An isoleucine on a short helix lay at the heart of the modelled nanobody-binding site on Ten1, a subunit of the telomere-associated CST complex, here from a Dothideomycetes fungus. All structures and outcomes were computed, and none was measured.

Target sequence: MSGPVPSNLVLLGDLGKCAPGTKVRFLGCVEEYVIKTGTLRLKHDFSASSAPVVANVDIEHVLERVKRSDLELGTWLNVIGHVEHRPEKGVFIQAVAIWDAGNVDLKAYEKAVEKRKEVG

Starting nanobody: QVQLVESGGGLVQAGGSLRLSCAASGSTSGILNMGWYRQAPGKQRDFLAVILKIGITDYADSVKGRFTISRDNAKNTAYLQMNSLKVEDTAVYYCAAGRSARLEFDYWGQGTQVTVSS

A model of the two together, with the target as the first chain:
């Protein structure tokens, strides 16, 4: 049996560049939960950009472990999941783990992601 | 399996209120969502409201502000509080439940008639 696949630490804004099936870890802030599709929308705005990037996270397989407080607007979450490309809906993340990031240092996180890109 | 039994339907005058209940019995531990639909004669079954086990809700635009869904997880029961009722709310109201975090339902009740008179 195979062991756990290491996740790639990425910025939320770069999720669209990941190949389908890639196991990623990223940080995002809760914007809303859309019951109609079972989709958690997370945002991440590290720049003075006028258009925040939104990640679509399918939480169906982790919902029983998620607390209501984890889904409140403005909560920062760690997400581990697999990238899915849905033809009509774009890039989704099929979550395997979600947990509250607490007092996250966004600049340290961003720097850690950039350091991983340099090492390759 | 899961059985859903609706109650609380009946005749009510326009402007009035009614509270529907839906009791789930059987293998209820896997139920993640409960919801309400209605169907008037000759029309499609329309979504009204859904509530997740963790308490998150959503509503059809046509009933926002008038209808409130709630649930008692200990009793495996969902409720639909319907206020400011209109004649066009006349329909058979169906309870639904499922093992999904989305609008997908595995179980349906037999329905309860709600009639709103002018």
């Amino acid at each position: 049996m195979s062991g756990p696949v290491p996740s790639n630490l990425v910025l939320l804004g770069d999720l669209g560049k990941c190949a389908p099936g890639t196991k990623v870890r990223f940080l995002g802030c809760v914007e809303e939960y859309v019951i109609k599709t079972g989709t958690l929308r997370l945002k991440h705005d590290f720049s003075a950009s006028s258009a925040p990037v939104v990640a679509n996270v399918d939480i169906e397989h982790v919902l029983e472990r998620v607390k209501r407080s984890d889904l409140e607007l403005g909560t920062w979450l760690n997400v581990i999941g697999h990238v899915e490309h849905r033809p009509e809906k774009g890039v989704f993340i099929q979550a395997v783990a979600i947990w509250d990031a607490g007092n996250v240092d966004l600049k340290a996180y961003e720097k850690a992601v950039e350091k991983r890109k340099e090492v390759g | 399996q899961v059985q859903l039994v609706e109650s609380g339907g009946g005749l009510v005058q326009a402007g009035g209120s009614l509270r529907l209940s839906c009791a789930a019995s059987g293998s209820t531990s896997g139920i993640l969502n409960m919801g309400w639909y209605r169907q008037a004669p000759g029309k499609q079954r329309d979504f009204l409201a859904v509530i997740l086990k963790i308490g998150i809700t959503d509503y059809a635009d046509s009933v926002k502000g008038r209808f409130t869904i709630s649930r008692d997880n200990a009793k495996n029961t969902a409720y639909l509080q319907m206020n400011s009722l209109k004649v066009e709310d006349t329909a058979v109201y169906y309870c639904a439940a499922g093992r999904s975090a989305r609008l997908e339902f595995d179980y349906w009740g037999q329905g309860t008639q709600v009639t709103v008179s002018s």

Numbering ran sequentially along each chain, without an antibody scheme. That isoleucine, target I35, was contacted by binder V50, L52, I56 and D58, all in CDR2. Around it lay the target's strand residue Y33, loop residue E60 and helical residues K36, T37, L63, E64, R68 and L71. Every replacement was made in the binder, and each design was compared with the parent, the best sequence so far.

## Design 1: G55Q/T57I/R102Y

In CDR2, the G55 backbone hydrogen-bonded to target R68, and T57 grazed target I35. In CDR3, R102 rested on target T37 and formed salt bridges with target D58 and E60. The design came out behind in the prediction. It had no reliable pose, and no single replacement could be blamed.

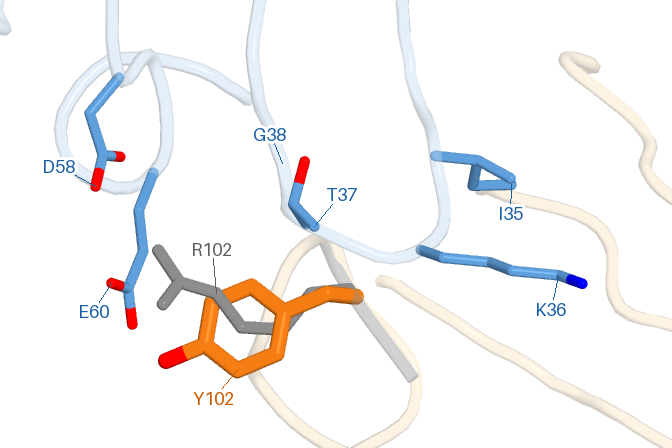
R102Y near target T37, D58 and E60, with the old side chain gray, the new one orange and target residues blue. Only one of the repeated predictions is pictured each time, with dashes for its possible hydrogen bonds; only those that persist from model to model count as bonds in the text.

## Design 2: A101S/L103G

In CDR3, the A101 backbone hydrogen-bonded to target Y33, and L103 lay against target K36. Predicted binding was weaker, with no dependable placement. Glycine may have cost packing and loosened the loop, although serine could also have contributed.

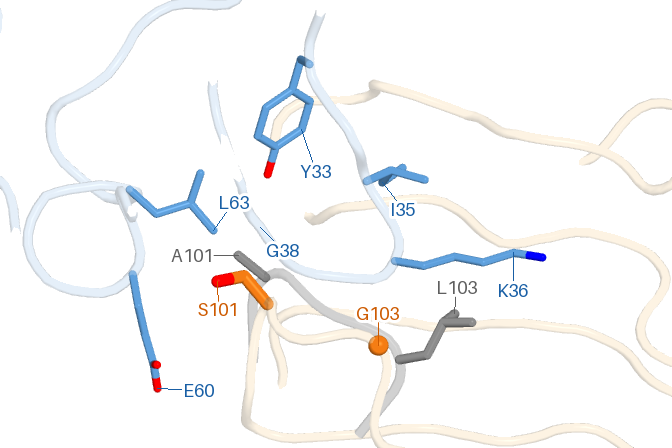
A101S/L103G near target Y33, I35 and K36.

## Design 3: I54L/I56S/S100E

I54 contacted target L63, I56 covered target Y33, I35 and L71, and S100 in CDR3 just reached target E60. The combination was predicted to be deleterious, and the pose was uncertain. Lost hydrophobic contact at 56 and charge repulsion at 100 were both plausible causes.

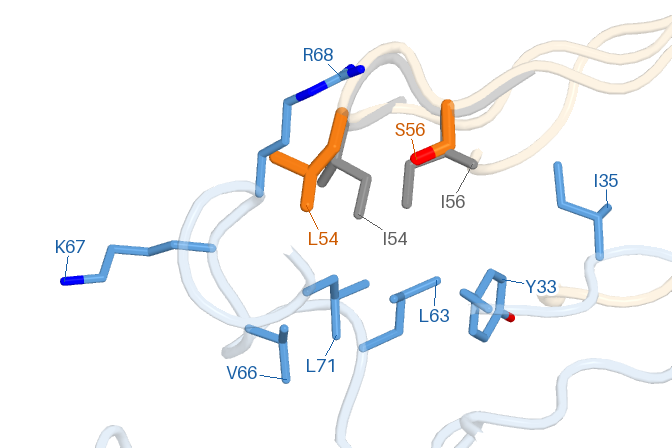
I56S/I54L laid onto the parent's pose, near target Y33, I35, L63 and L71.

## Design 4: R102N

R102 supplied the salt bridges to target D58 and E60 and the contact with target T37. Its replacement was predicted to be neutral, and the parent was retained. Asparagine only skimmed target residues I35 to G38, suggesting that the salt bridges added little here, as is common for charge pairs exposed to water.

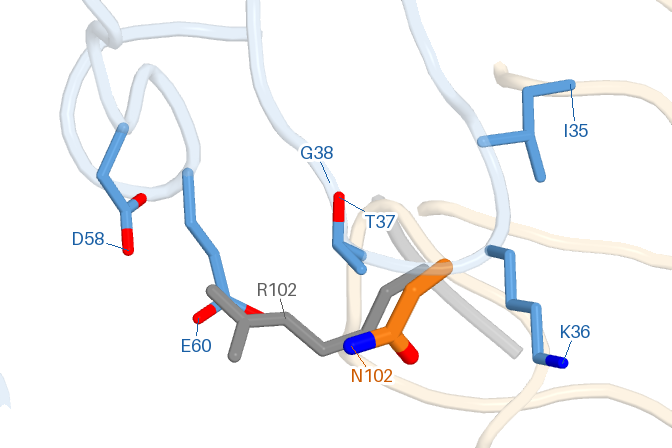
R102N beside target T37, D58 and E60.

## Design 5: A101Q

A101 bonded to target Y33 through its backbone. With glutamine, predicted binding was weaker and no credible pose emerged. A backbone bond requires close approach, which the longer side chain may have obstructed.

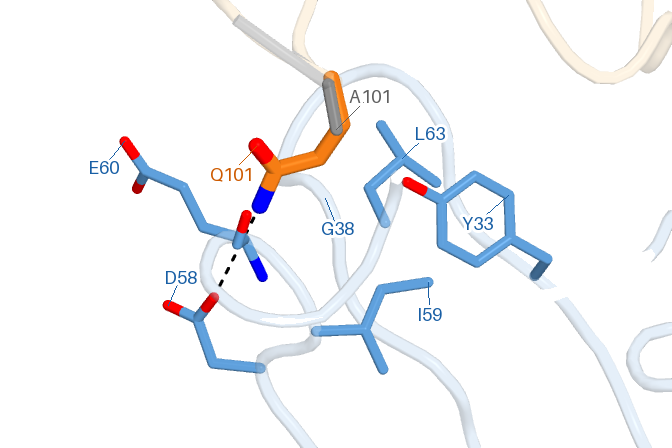
A101Q near target Y33, E60 and L63.

## Design 6: S100E

S100 made only marginal contact with target E60. The design fell behind in the prediction and could not be placed with confidence. Repulsion between the two glutamates was a likely reason. This replacement alone could therefore have accounted for the loss in design 3.

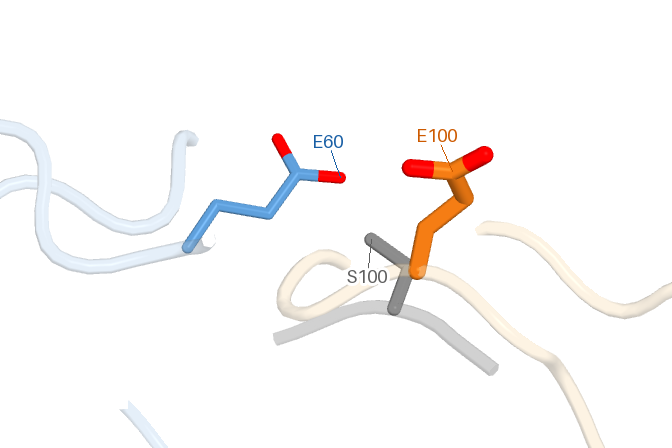
S100E beside target E60.

## Design 7: T28V

T28, in CDR1, had no persistent contact with the target. Predicted binding was essentially unchanged, and the parent stayed. Valine made no lasting contact either, consistent with a position outside the interface.

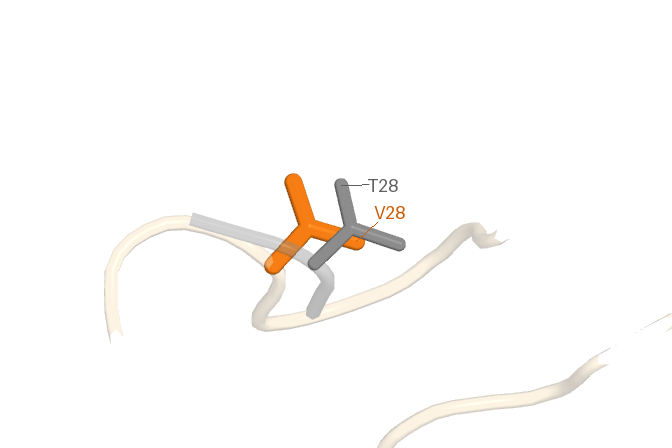
T28V, with no target residue close enough to be drawn.

## Design 8: S100F

S100 sat at the edge of the interface, brushing target E60. The replacement was predicted to be beneficial, and this design became the parent. Phenylalanine also touched E60 only lightly, but the A101 backbone gained a hydrogen bond to it, while R102 lost its salt bridge to target D58. The uncharged ring may have helped by repositioning CDR3.

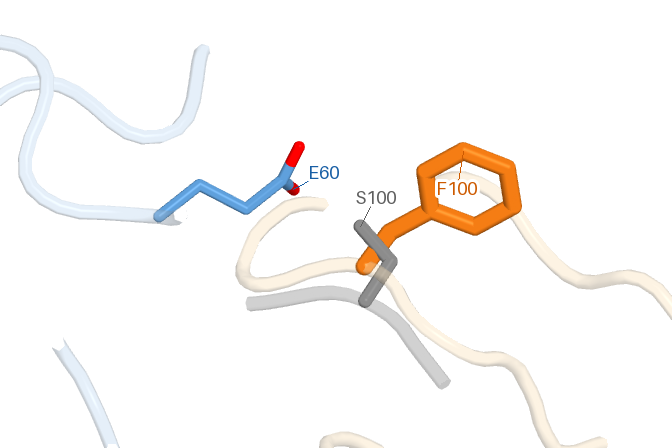
S100F beside target E60.

## Design 9: L32Y/L52M

L32, in CDR1, leaned on target L63 and E64, and L52 on target Y33 and I35. The design came out ahead in the prediction, and both replacements were carried forward.

Y32 kept the L63 contact, and M52 kept both of its predecessor's partners. A101 gained packing against target L63, and L103 formed a backbone-to-backbone hydrogen bond with target K36. Meanwhile, I56 and the A101 backbone lost their interactions with target Y33, and R102 its bridge to target E60. A reseating of CDR3 may explain the gain, but neither replacement was tested alone.

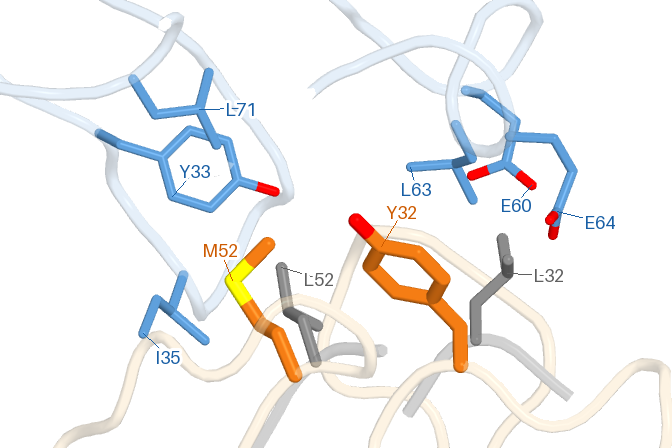
L52M/L32Y near target Y33, I35, L63 and E64.

## Design 10: F100S

In the new parent, F100 packed against target E60. Restoring serine weakened predicted binding. S100 hydrogen-bonded to E60, and polar links appeared from I54 to target R68 and from R102 to target T37 and D58, but A101 no longer packed on E60. Close packing at this edge apparently counted for more than the added polar bonds.

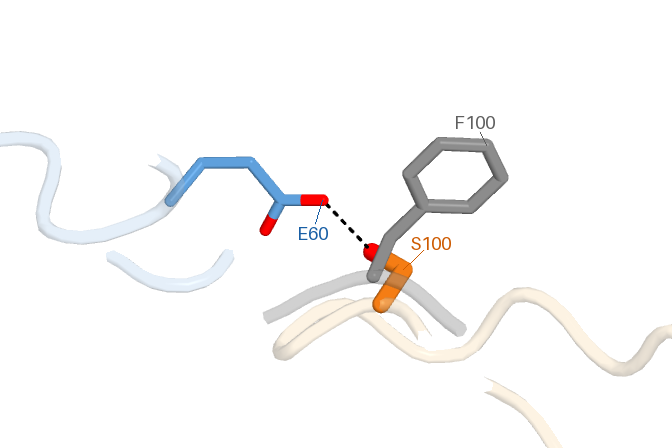
F100S beside target E60.

## Design 11: I56L

I56 now rested against target R68 and L71. The replacement was predicted to be neutral and was not adopted. Leucine contacted target Y33 and I35 instead, apparently trading one side of the hydrophobic patch for the other.

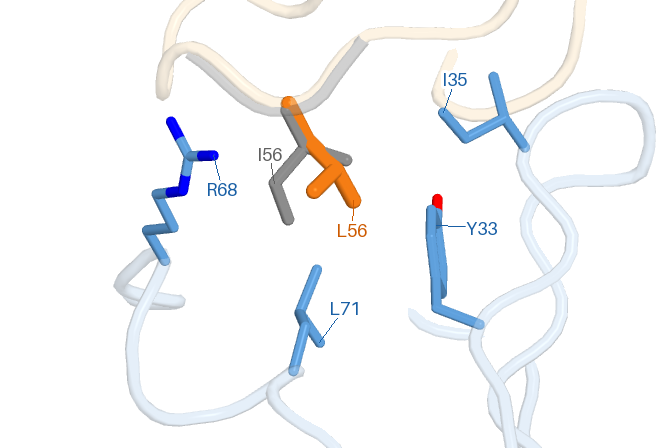
I56L among target Y33, I35, R68 and L71.

## Design 12: I56L/F100S/L103I

I56 contacted target R68 and L71, and F100 target E60. L103 packed against target I35 and K36 and shared a backbone bond with the latter. This design finished behind in the prediction. L56 and I103 preserved their predecessors' contacts, whereas S100 hydrogen-bonded to E60 and A101 lost its packing there. The resemblance to design 10 implicated the serine.

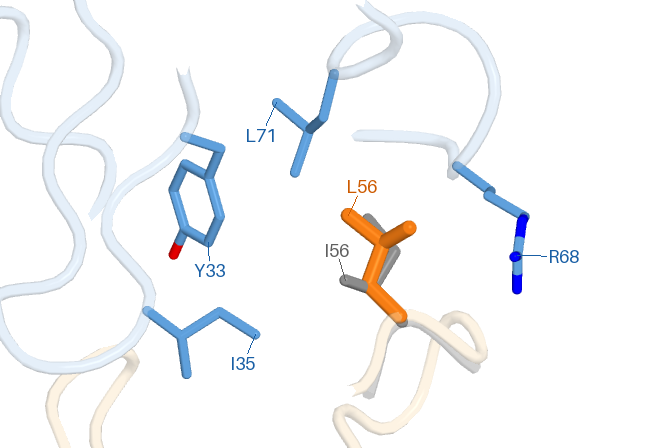
I56L in design 12, near target R68 and L71.

## Design 13: I56L/L103I

I56 lay on target R68 and L71, and L103 on target I35 and K36. The pair came out level with the parent in the prediction and was not kept. L56 contacted only L71, and I103 reproduced the leucine's interactions. Because design 12 differed only by F100S, its deficit could be assigned to that replacement.

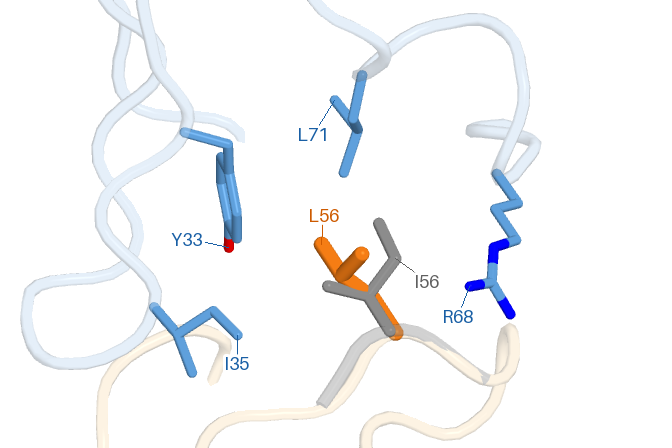
I56L in design 13, near target R68 and L71.

## Design 14: L103I

L103 combined packing on target I35 and K36 with a backbone bond to K36. Predicted binding was about the same, leaving the parent in place. Isoleucine retained all these interactions, suggesting that either branching pattern fitted.

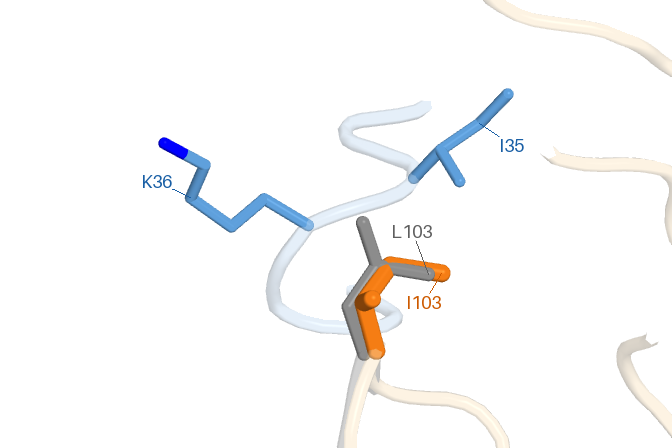
L103I beside target I35 and K36.

## Design 15: M52L/I56L/L103I

M52 contacted target Y33 and I35, I56 target R68 and L71, and L103 target I35 and K36. Predicted binding was stronger, and the design became the parent.

L52 packed on I35 alone, L56 spanned Y33, R68 and L71, and the backbone bond at 103 moved from K36 to I35. A101 regained its bond to Y33 and R102 its bridge to target E60, while F100 and A101 lost their E60 interactions. Only M52L separated this design from design 13, so leucine at 52 was favored in this background, perhaps by leaving Y33 accessible to L56 and A101. This also hinted that Y32 had driven the gain in design 9.

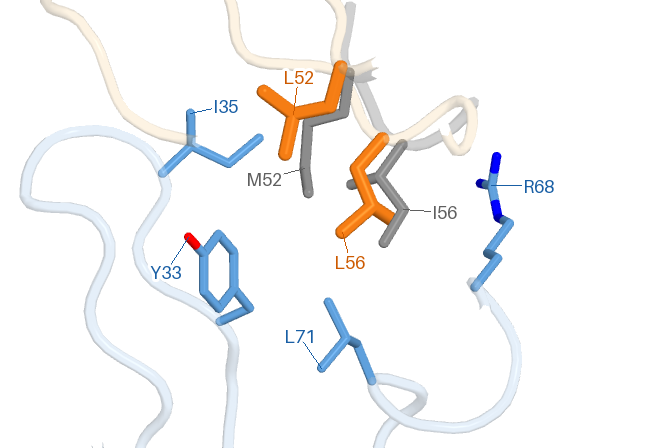
I56L/M52L among target Y33, I35, R68 and L71.

## Design 16: G55Q/L56E

The G55 backbone bonded to target R68, and L56 covered target Y33, R68 and L71. The design came out far behind in the prediction. E56 formed a salt bridge with R68 and touched target I35, but Q55 barely reached R68. The new charge pair probably could not repay the lost hydrophobic packing and backbone bond, although the two replacements were not separated.

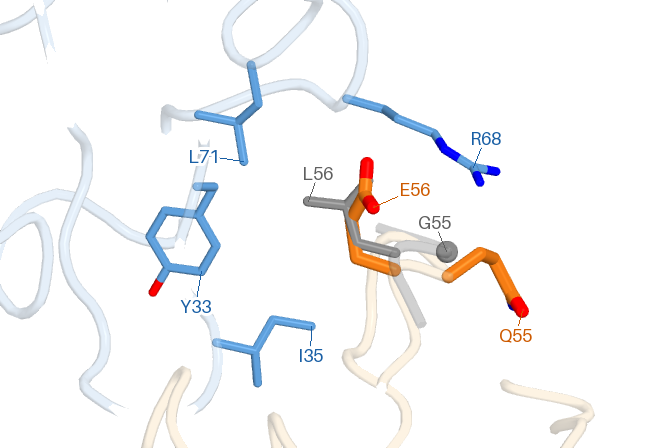
L56E/G55Q near target Y33, I35, R68 and L71.

## Design 17: L52N/T57S/A101P

L52 packed against target I35, which T57 grazed, and A101 bonded to target Y33 and contacted target L63. Predicted binding was much weaker.

N52 merely brushed Y33, S57 still grazed I35, and P101 packed on target E60 and L63 without the Y33 bond. I54 lost its packing on target R68, and the I103 backbone bond returned to target K36. Both a polar residue beside I35 and proline, which lacks a backbone NH, could have contributed.

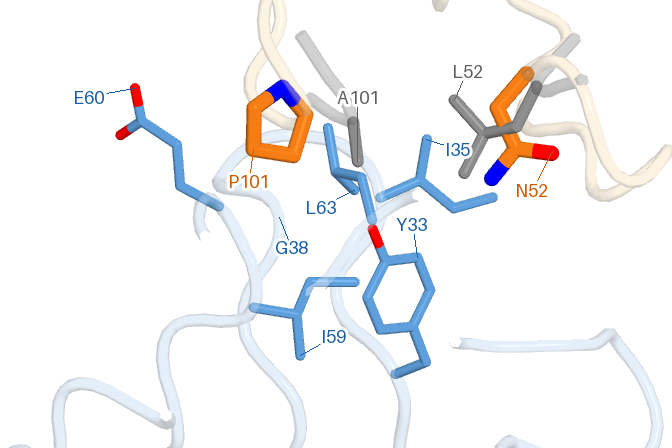
A101P/L52N near target Y33, I35, E60 and L63.

## Design 18: L52F/L56D

L52 and L56 together covered target Y33, I35, R68 and L71. The pair was predicted to be strongly deleterious, and no trustworthy pose remained. Phenylalanine may have crowded I35, or aspartate may have been poorly accommodated on the largely nonpolar surface.

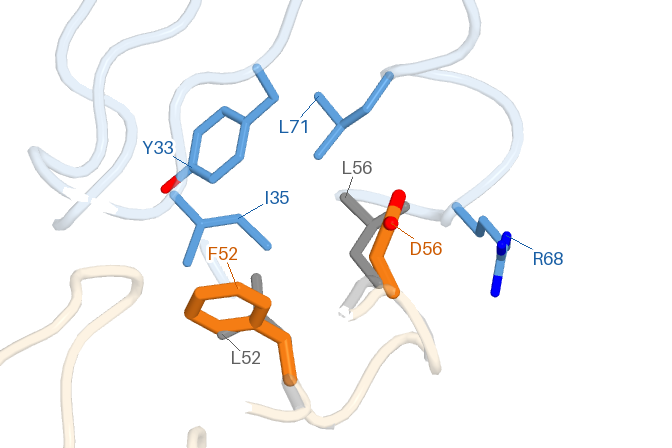
L56D/L52F laid onto the parent's pose, near target Y33, I35, R68 and L71.

## Design 19: I103V

I103 packed against target I35 and K36 and shared a backbone bond with I35. The replacement was predicted to be neutral, and the parent was retained. Valine preserved these interactions, so the extra carbon of isoleucine appeared dispensable.

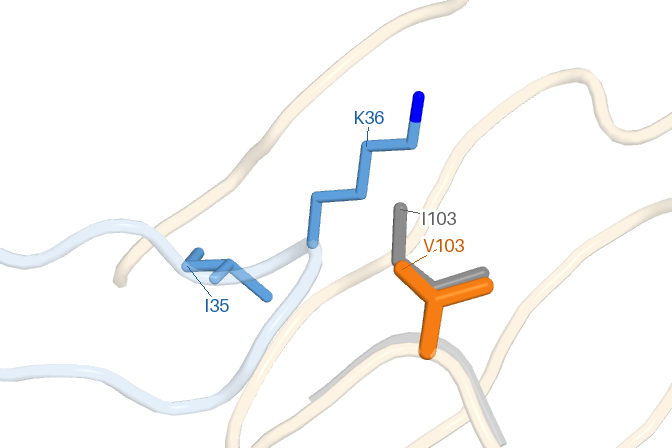
I103V beside target I35 and K36.

## Preferences of the site

Design 15 was the best overall. It differed from the start by L32Y/I56L/S100F/L103I and had a confidently modelled interface, with far stronger predicted binding.

Final nanobody: QVQLVESGGGLVQAGGSLRLSCAASGSTSGIYNMGWYRQAPGKQRDFLAVILKIGLTDYADSVKGRFTISRDNAKNTAYLQMNSLKVEDTAVYYCAAGRFARIEFDYWGQGTQVTVSS

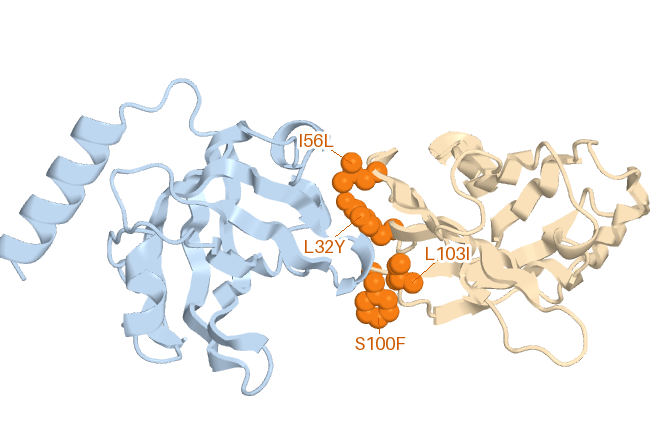
The final complex, with the target pale blue, the binder pale orange and side chains that differ from the start as orange spheres.

The predictions favored aliphatic side chains over the target's Y33, I35 and L71 patch: leucine at binder positions 52 and 56, and leucine, isoleucine or valine at 103. Binder G55, A101 and I103 supplied backbone bonds to target R68, Y33 and I35, respectively, arguing for keeping glycine at 55 and alanine at 101. Phenylalanine was preferred to serine at binder position 100, near target E60, and tyrosine at 32, against target L63, was probably helpful.

Salt bridges seemed secondary, since binder R102 was replaceable by asparagine in the starting design. The predictions disfavored glutamate at binder position 100 and glutamine at 101. Polar or acidic residues at 52 and 56, phenylalanine at 52, glutamine at 55, proline at 101 and glycine at 103 also looked best avoided, although each was tested only alongside other replacements.